The starting design was a 64-residue minibinder with two helices, set against UPF0102 protein ENN72_02145 from a Bacillota bacterium.

Target sequence: MSSNREIGAHAENKAAEYLKQKGYHILEQNFRTPLGEIDIIAKNKRDIVFCEVKYRKGVKAPSLEMINKDKQKKIIKAAYAYIKKNEHKWKKPYDFRFDALGLSDREVIHIEGAFYEC

Starting binder: MEFTEEEKESRKEVYIEALEQMAKQMESIAEKASKSGDEEFRKKAAHYIRKSIGHMKKTLKKIQ

Here is the predicted structure of the unmutated complex.
């Protein structure tokens, strides 16, 4: 039986593969800072996308309501840390987007722009 | 892949919840922007609202 950590890692890998199939390039998985963490960081031509992944065992997709304001703040703080660390490498400006991905055993639900930095 | 009616309704509920959250965030940003003297903040708010409307349209199509 897989641990919760192993189940979460499996779900995050499935989310990354979903994003690749949609044309995104994966930049990071499990980006962690003292102030917060981001499950997946990806990009397309115009956006760098910071993704929170939620998994629910079974056939029903998880509720994404659980990305509350405190969680959003932590993700935003981690996103700023990522940007500061990496922006010197970018040859052009990117827009930033925060997405949520809800996975079940049967489907992926992808919410583009689920929240925004204030 | 075939989904039961319960599964289809559950998916719809997730998308509706997301739409509600995006709408609440747009209201909050719009209110802050209307009261702000910071021109850069107002430009960012307008950009966010414009992009968020686009994302809401995509999410709405998934319900249909």
């Amino acid at each position: 039986m897989s641990s919760n950590r192993e189940i979460g890692a499996h779900a995050e890998n499935k989310a990354a593969e979903y994003l690749k199939q949609k044309g995104y390039h994966i930049l990071e998985q499990n980006f962690r800072t003292p102030l917060g963490e981001i499950d997946i960081i990806a990009k397309n031509k115009r956006d760098i996308v910071f993704c929170e992944v939620k998994y629910r065992k079974g056939v029903k997709a998880p509720s994404l309501e659980m990305i509350n304001k405190d969680k959003q703040k932590k993700i935003i703080k981690a996103a700023y840390a990522y940007i500061k660390k990496n922006e010197h490498k970018w040859k052009k400006p990117y827009d930033f987007r925060f997405d949520a991905l809800g996975l079940s055993d049967r489907e992926v639900i992808h919410i583009e722009g689920a929240f925004y930095e204030c | 892949m075939e989904f039961t009616e319960e599964e289809k309704e559950s998916r719809k509920e997730v998308y509706i919840e997301a739409l509600e959250q995006m709408a609440k965030q747009m209201e909050s940003i719009a209110e802050k922007a209307s009261k702000s003297g910071d021109e850069e903040f107002r430009k960012k708010a307008a950009h966010y609202i414009r992009k968020s409307i686009g994302h809401m349209k995509k999410t709405l199509k998934k319900i249909q």

The binder's first helix lay along the target's Val59 to Leu64 loop and the strand bearing Ile109 and Ile111. Its second helix faced target Asp47, Asp95, Arg97 and the loop from Glu112 onward. All structures and effects described here came from computational prediction, not measurement. Every swap was made in the binder, on the best design so far, called the reference.

## Design 1: Ser34Ala and His55Asn

Ser34, in the first helix, had no steady target contact, while His55, in the second, rested against target Arg97, Glu112 and Gly113. With both swaps, the modelled complex seemed just as tightly bound, and the reference stayed. Ala34 remained uninvolved and Asn55 touched only Glu112, suggesting that the ring's other contacts were dispensable.

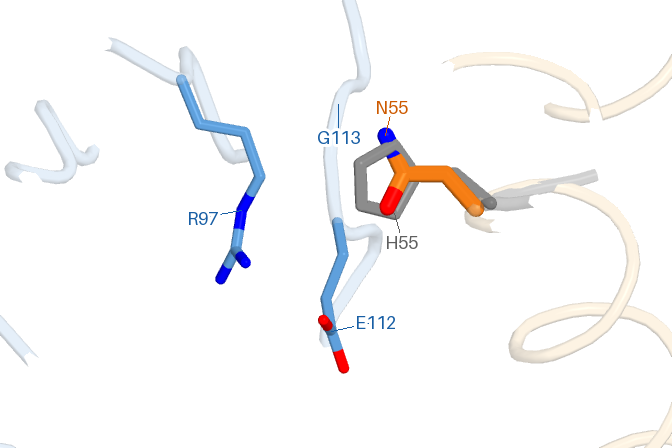
His55Asn beside target Arg97, Glu112 and Gly113, with the old side chain gray, the new one orange and target residues blue. These views use one predicted model apiece and draw its polar contacts as dashes; only those that persist from model to model count as bonds in the text.

## Design 2: Met1Gln, Gln21Met and His55Asp

Alongside another swap of His55, this design replaced Met1, which lay against target Arg106, and Gln21, which grazed target Leu64, Glu65, Ile67 and Gln72. With these in place, predicted binding was stronger, and this became the reference. Gln1 only brushed Arg106, Met21 packed against Leu64, and Asp55 hydrogen-bonded to target Tyr116, despite the like charge of nearby Glu112. Either the nonpolar contact or the hydrogen bond could have helped.

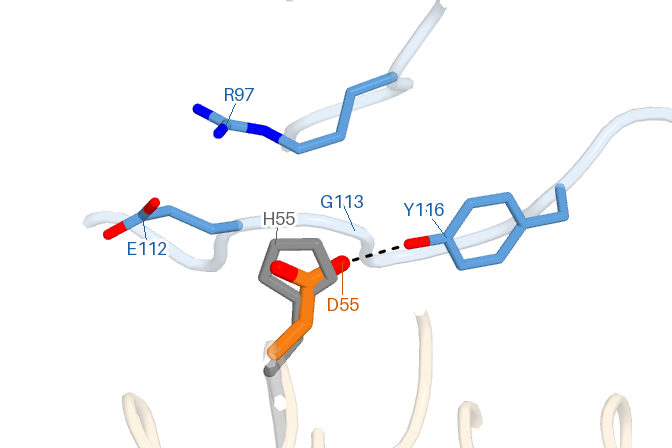
His55Asp with target Arg97, Glu112, Gly113 and Tyr116.

## Design 3: Glu7Leu, Lys51Gln and Lys62Arg

Glu7 and Lys51 formed salt bridges with target Arg106 and Asp47, respectively, and Lys62 hydrogen-bonded to the backbone of target His110. The variant's predicted affinity sank below the reference. Arg62 kept its bond and added a salt bridge to target Glu112, but neutral Leu7 and Gln51 lost their charge pairs, which probably mattered more.

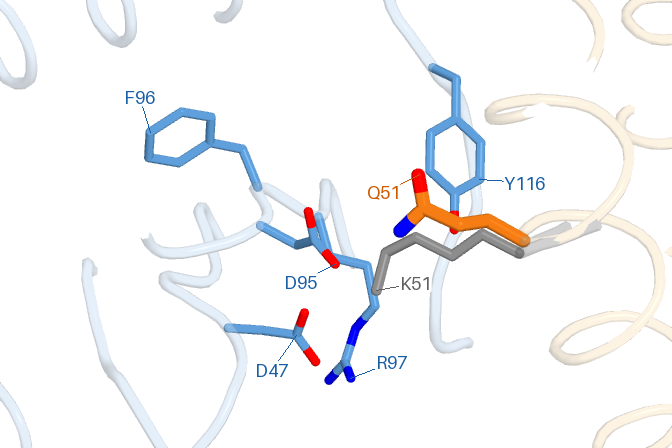
Lys51Gln with target Asp47, Asp95, Phe96, Arg97 and Tyr116.

## Design 4: Asp55Asn

Asp55 touched target Glu112 and Gly113 and bonded to Tyr116. Introducing Asn left predicted binding intact, and the reference was retained. Asn55 kept only the Glu112 contact, so relief of charge repulsion may have offset the lost hydrogen bond. The negative charge was apparently not essential.

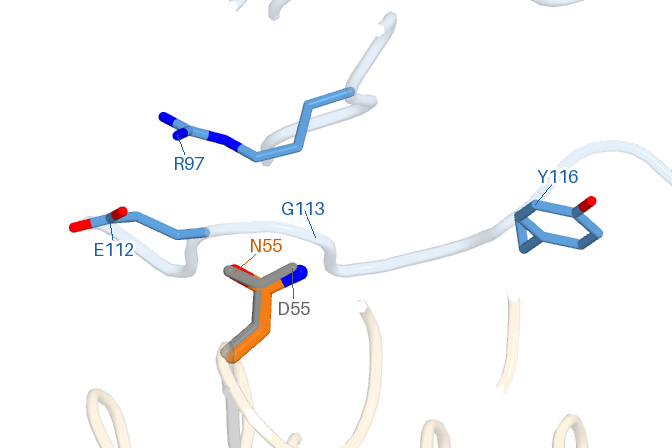
Asp55Asn with target Arg97, Glu112, Gly113 and Tyr116.

## Design 5: Lys51Arg

Lys51, in the second helix, paired with target Asp47 and leaned on Tyr116. By the prediction, Lys51Arg was a gain for binding, and it entered the reference. Arg51 bridged to both Asp47 and Asp95 of the target. Its broad guanidinium group can serve two carboxylates, which likely outweighed the proximity of positive target Arg46 and Arg97.

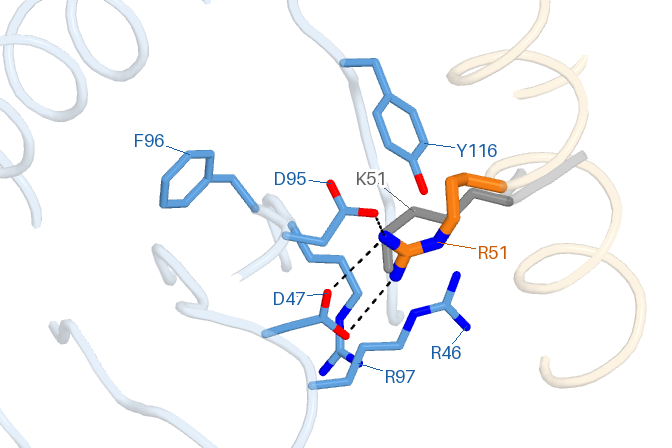
Lys51Arg with target Arg46, Asp47, Asp95, Phe96, Arg97 and Tyr116.

## Design 6: Ile49Leu

Ile49, also in the second helix, made no lasting contact with the target. The swap rendered the binder neither more nor less potent in the model, and was not kept. Leu49 likewise stayed clear of the interface, where a similar side chain presumably changed little.

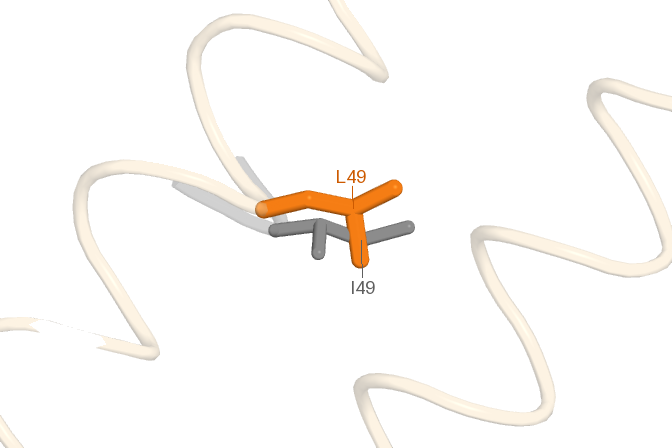
Ile49Leu, with no target residue near enough to be drawn.

## Design 7: Ser52Asp and Lys62Val

Ser52 sat against target Tyr116, and Lys62 bonded to the target's His110 backbone. With these swaps, the complex seemed far more loosely bound in the prediction. No reliable binding arrangement emerged, so contacts could not explain the result. Pressing a charge against an aromatic ring may have been costly, and valine is a poor helix former.

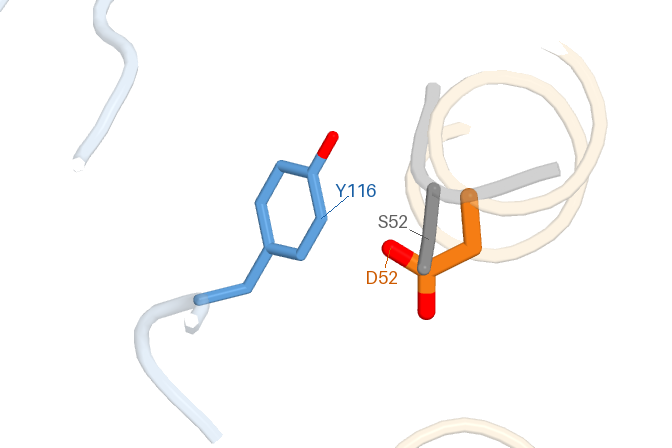
Ser52Asp beside target Tyr116.

## Design 8: Lys62His

Lys62, bonded to target His110 from near the binder's end, was now swapped alone. With His in place, computed binding was about the same, and the reference stood. His62 held no steady contact, so that bond appeared expendable and its loss was unlikely to explain design 7.

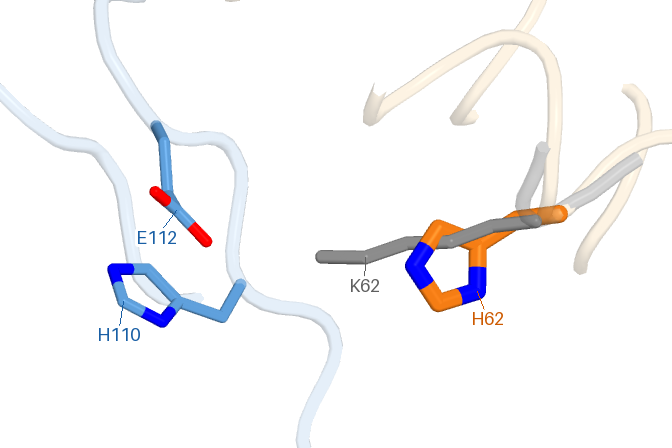
Lys62His with target His110 and Glu112.

## Design 9: Glu6Tyr, Ala18Asp and Arg51Asn

Glu6 paired with target Lys60, Ala18 nestled against target Ile111, and Arg51 bridged the two target aspartates. The variant's expected affinity fell far below the reference. The model could not place the binder with confidence. Removing the charge pairs and putting a carboxylate beside nonpolar Ile111 were both plausible causes.

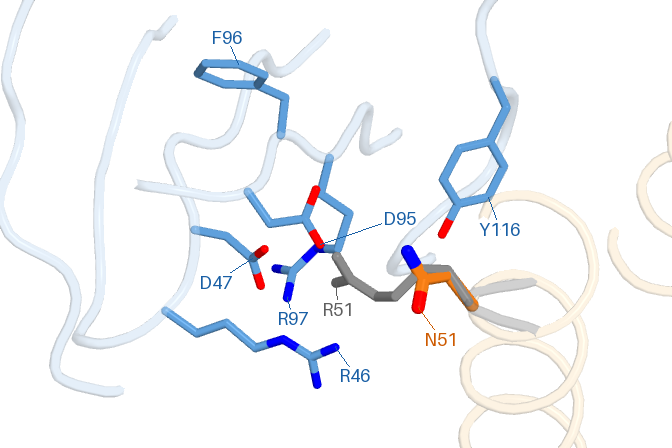
Arg51Asn, laid onto the earlier design's pose, with target Arg46, Asp47, Asp95, Phe96, Arg97 and Tyr116.

## Design 10: Arg11Tyr, Asp55Phe and Lys58His

Arg11 and Lys58 made salt bridges with target Glu107 and Glu112, while Asp55 bonded to target Tyr116. Introducing the three swaps sharply lowered predicted binding. Tyr11 added contact with target Ala61 and Phe55 with Arg97, but His58 scarcely reached Glu112. The added packing apparently could not replace the lost polar interactions.

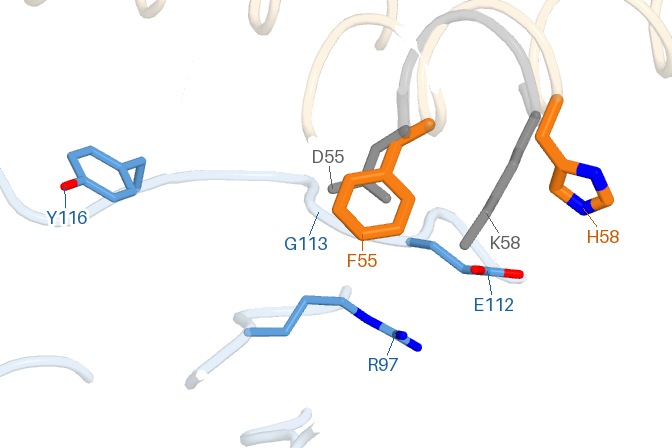
Asp55Phe and Lys58His with target Arg97, Glu112, Gly113 and Tyr116.

## Design 11: Phe3Gln and Glu7Met

Phe3, in the opening loop, lay on target Arg106 and Glu107, and Glu7 paired with Arg106. Together the swaps were a computed loss for binding. Gln3 shifted to target Val59, Met7 touched Arg106 without a salt bridge, and binder Glu2 lost its backbone bond to that arginine. A weaker hold on Arg106 was the likely reason.

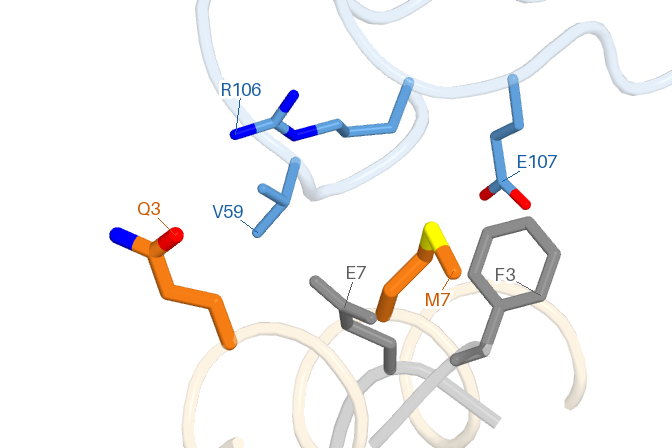
Glu7Met and Phe3Gln with target Val59, Arg106 and Glu107.

## Design 12: Ala18Met

Ala18, midway along the first helix, touched target Ile111. The swap made the binder much less potent in the prediction. Met18 also reached target Leu64 and Ala114, yet binder Glu6 and Glu7 lost contact with target Lys60 and Val59. The larger side chain probably wedged the helix away from the target.

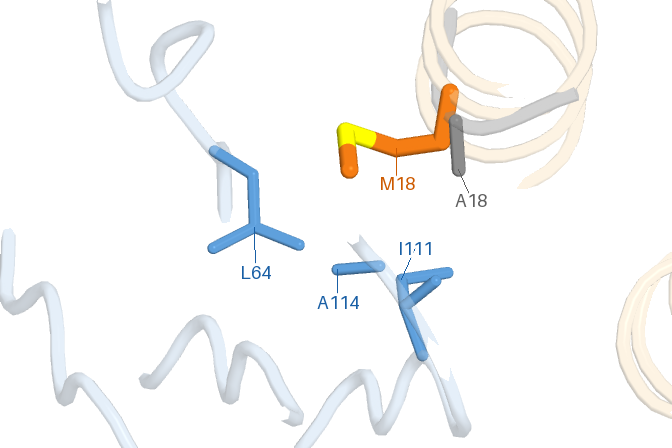
Ala18Met with target Leu64, Ile111 and Ala114.

## Design 13: Ser10Gln and Asp55Met

Ser10 rested on target Lys60, and Asp55 bonded to target Tyr116. With both swapped, the modelled complex seemed more loosely bound. Gln10 still touched Lys60, but binder Glu6 lost its salt bridge there, perhaps through crowding. Met55 reached target Arg97 but gave up the hydrogen bond, so either swap could have contributed.

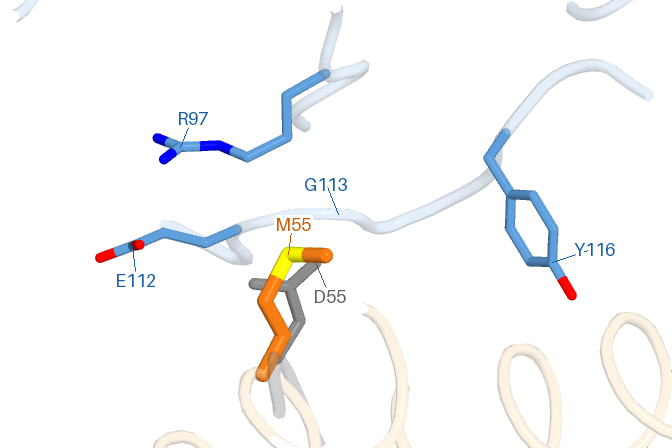
Asp55Met with target Arg97, Glu112, Gly113 and Tyr116.

## Design 14: Glu7Asp and Asp55Ala

Glu7 touched target Val59 while pairing with Arg106, and Asp55 lay against target Glu112 and Gly113. With the shorter side chains in place, predicted binding was much weaker. Asp7 kept the salt bridge but missed Val59, Ala55 hardly met the target, and binder Phe41 and Tyr48 lost target Cys118. Reach, and not just charge, seemed to matter.

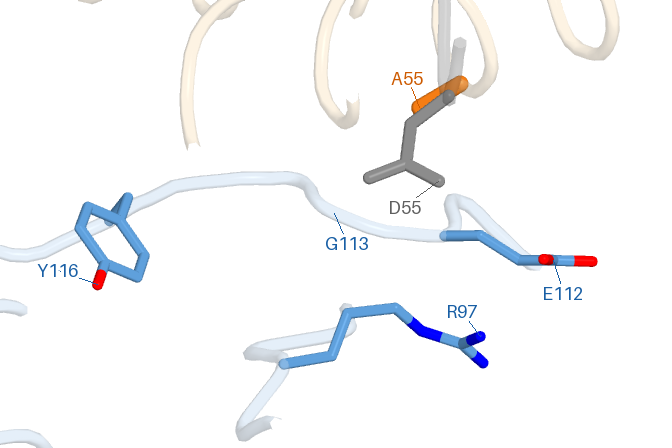
Asp55Ala with target Arg97, Glu112, Gly113 and Tyr116.

## Design 15: Met22Gln and Gln25Asn

In the first helix, Met22 packed against target Ala114, while Gln25 touched target Phe115 and bonded to the backbone of Ala114 and Tyr116. The variant's predicted affinity rose far above the reference, which it replaced. Gln22 kept the Ala114 contact and hydrogen-bonded to the backbone of target Glu112 and Gly113. Asn25 retained the Tyr116 bond and packed against both aromatic residues. An amide can satisfy exposed backbone groups as methionine cannot, a plausible explanation, although neither swap was tried alone.

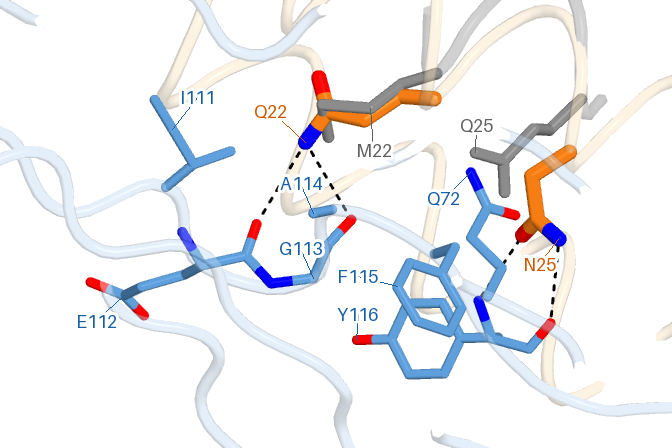
Met22Gln and Gln25Asn with target Gln72, Ile111, Glu112, Gly113, Ala114, Phe115 and Tyr116.

## Design 16: Ser28Glu

Ser28, further along that helix, grazed target Lys69. Introducing Glu left computed binding about level, and the swap was not kept. Glu28 paired with Lys69 and touched target Cys118, but binder Phe41, Lys44 and Tyr48 lost their packing against Cys118. Gains and losses may have cancelled.

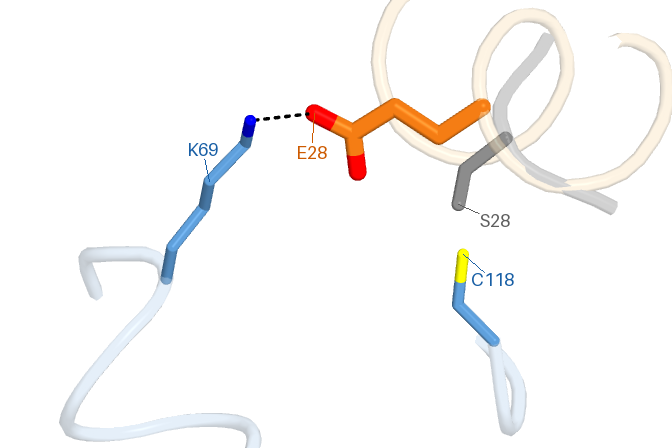
Ser28Glu with target Lys69 and Cys118.

## What the target wants

Design 15 was the best overall, predicted to bind far better than the start. It carried Met1Gln, Gln21Met, Met22Gln, Gln25Asn, Lys51Arg and His55Asp.

Final binder: QEFTEEEKESRKEVYIEALEMQAKNMESIAEKASKSGDEEFRKKAAHYIRRSIGDMKKTLKKIQ

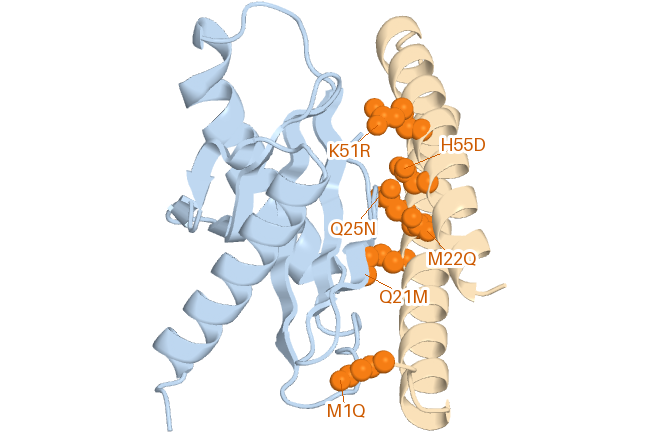
The final complex, with the target pale blue, the binder pale orange and side chains that differ from the start as orange spheres.

The predictions favored a close-fitting first helix, with binder Val14, Tyr15 and a small Ala18 on the nonpolar patch of target Leu64, Ile109 and Ile111. Beyond it, they favored the amide pair Gln22 and Asn25 along the target's backbone from Glu112 to Tyr116. Arginine was the preferred binder residue at 51, spanning target Asp47 and Asp95, and a polar Asp or Asn suited 55. Designs fared best when binder Glu6, Glu7, Arg11 and Lys58 kept their salt bridges to target Lys60, Arg106, Glu107 and Glu112, though these were changed only in combination.

Binder positions 34, 49 and 62 tolerated some change. The clearest thing to avoid was bulk at 18. Less certainly, the predictions argued against acids at 18 and 52, nonpolar residues at 55, and trading charge pairs for extra packing.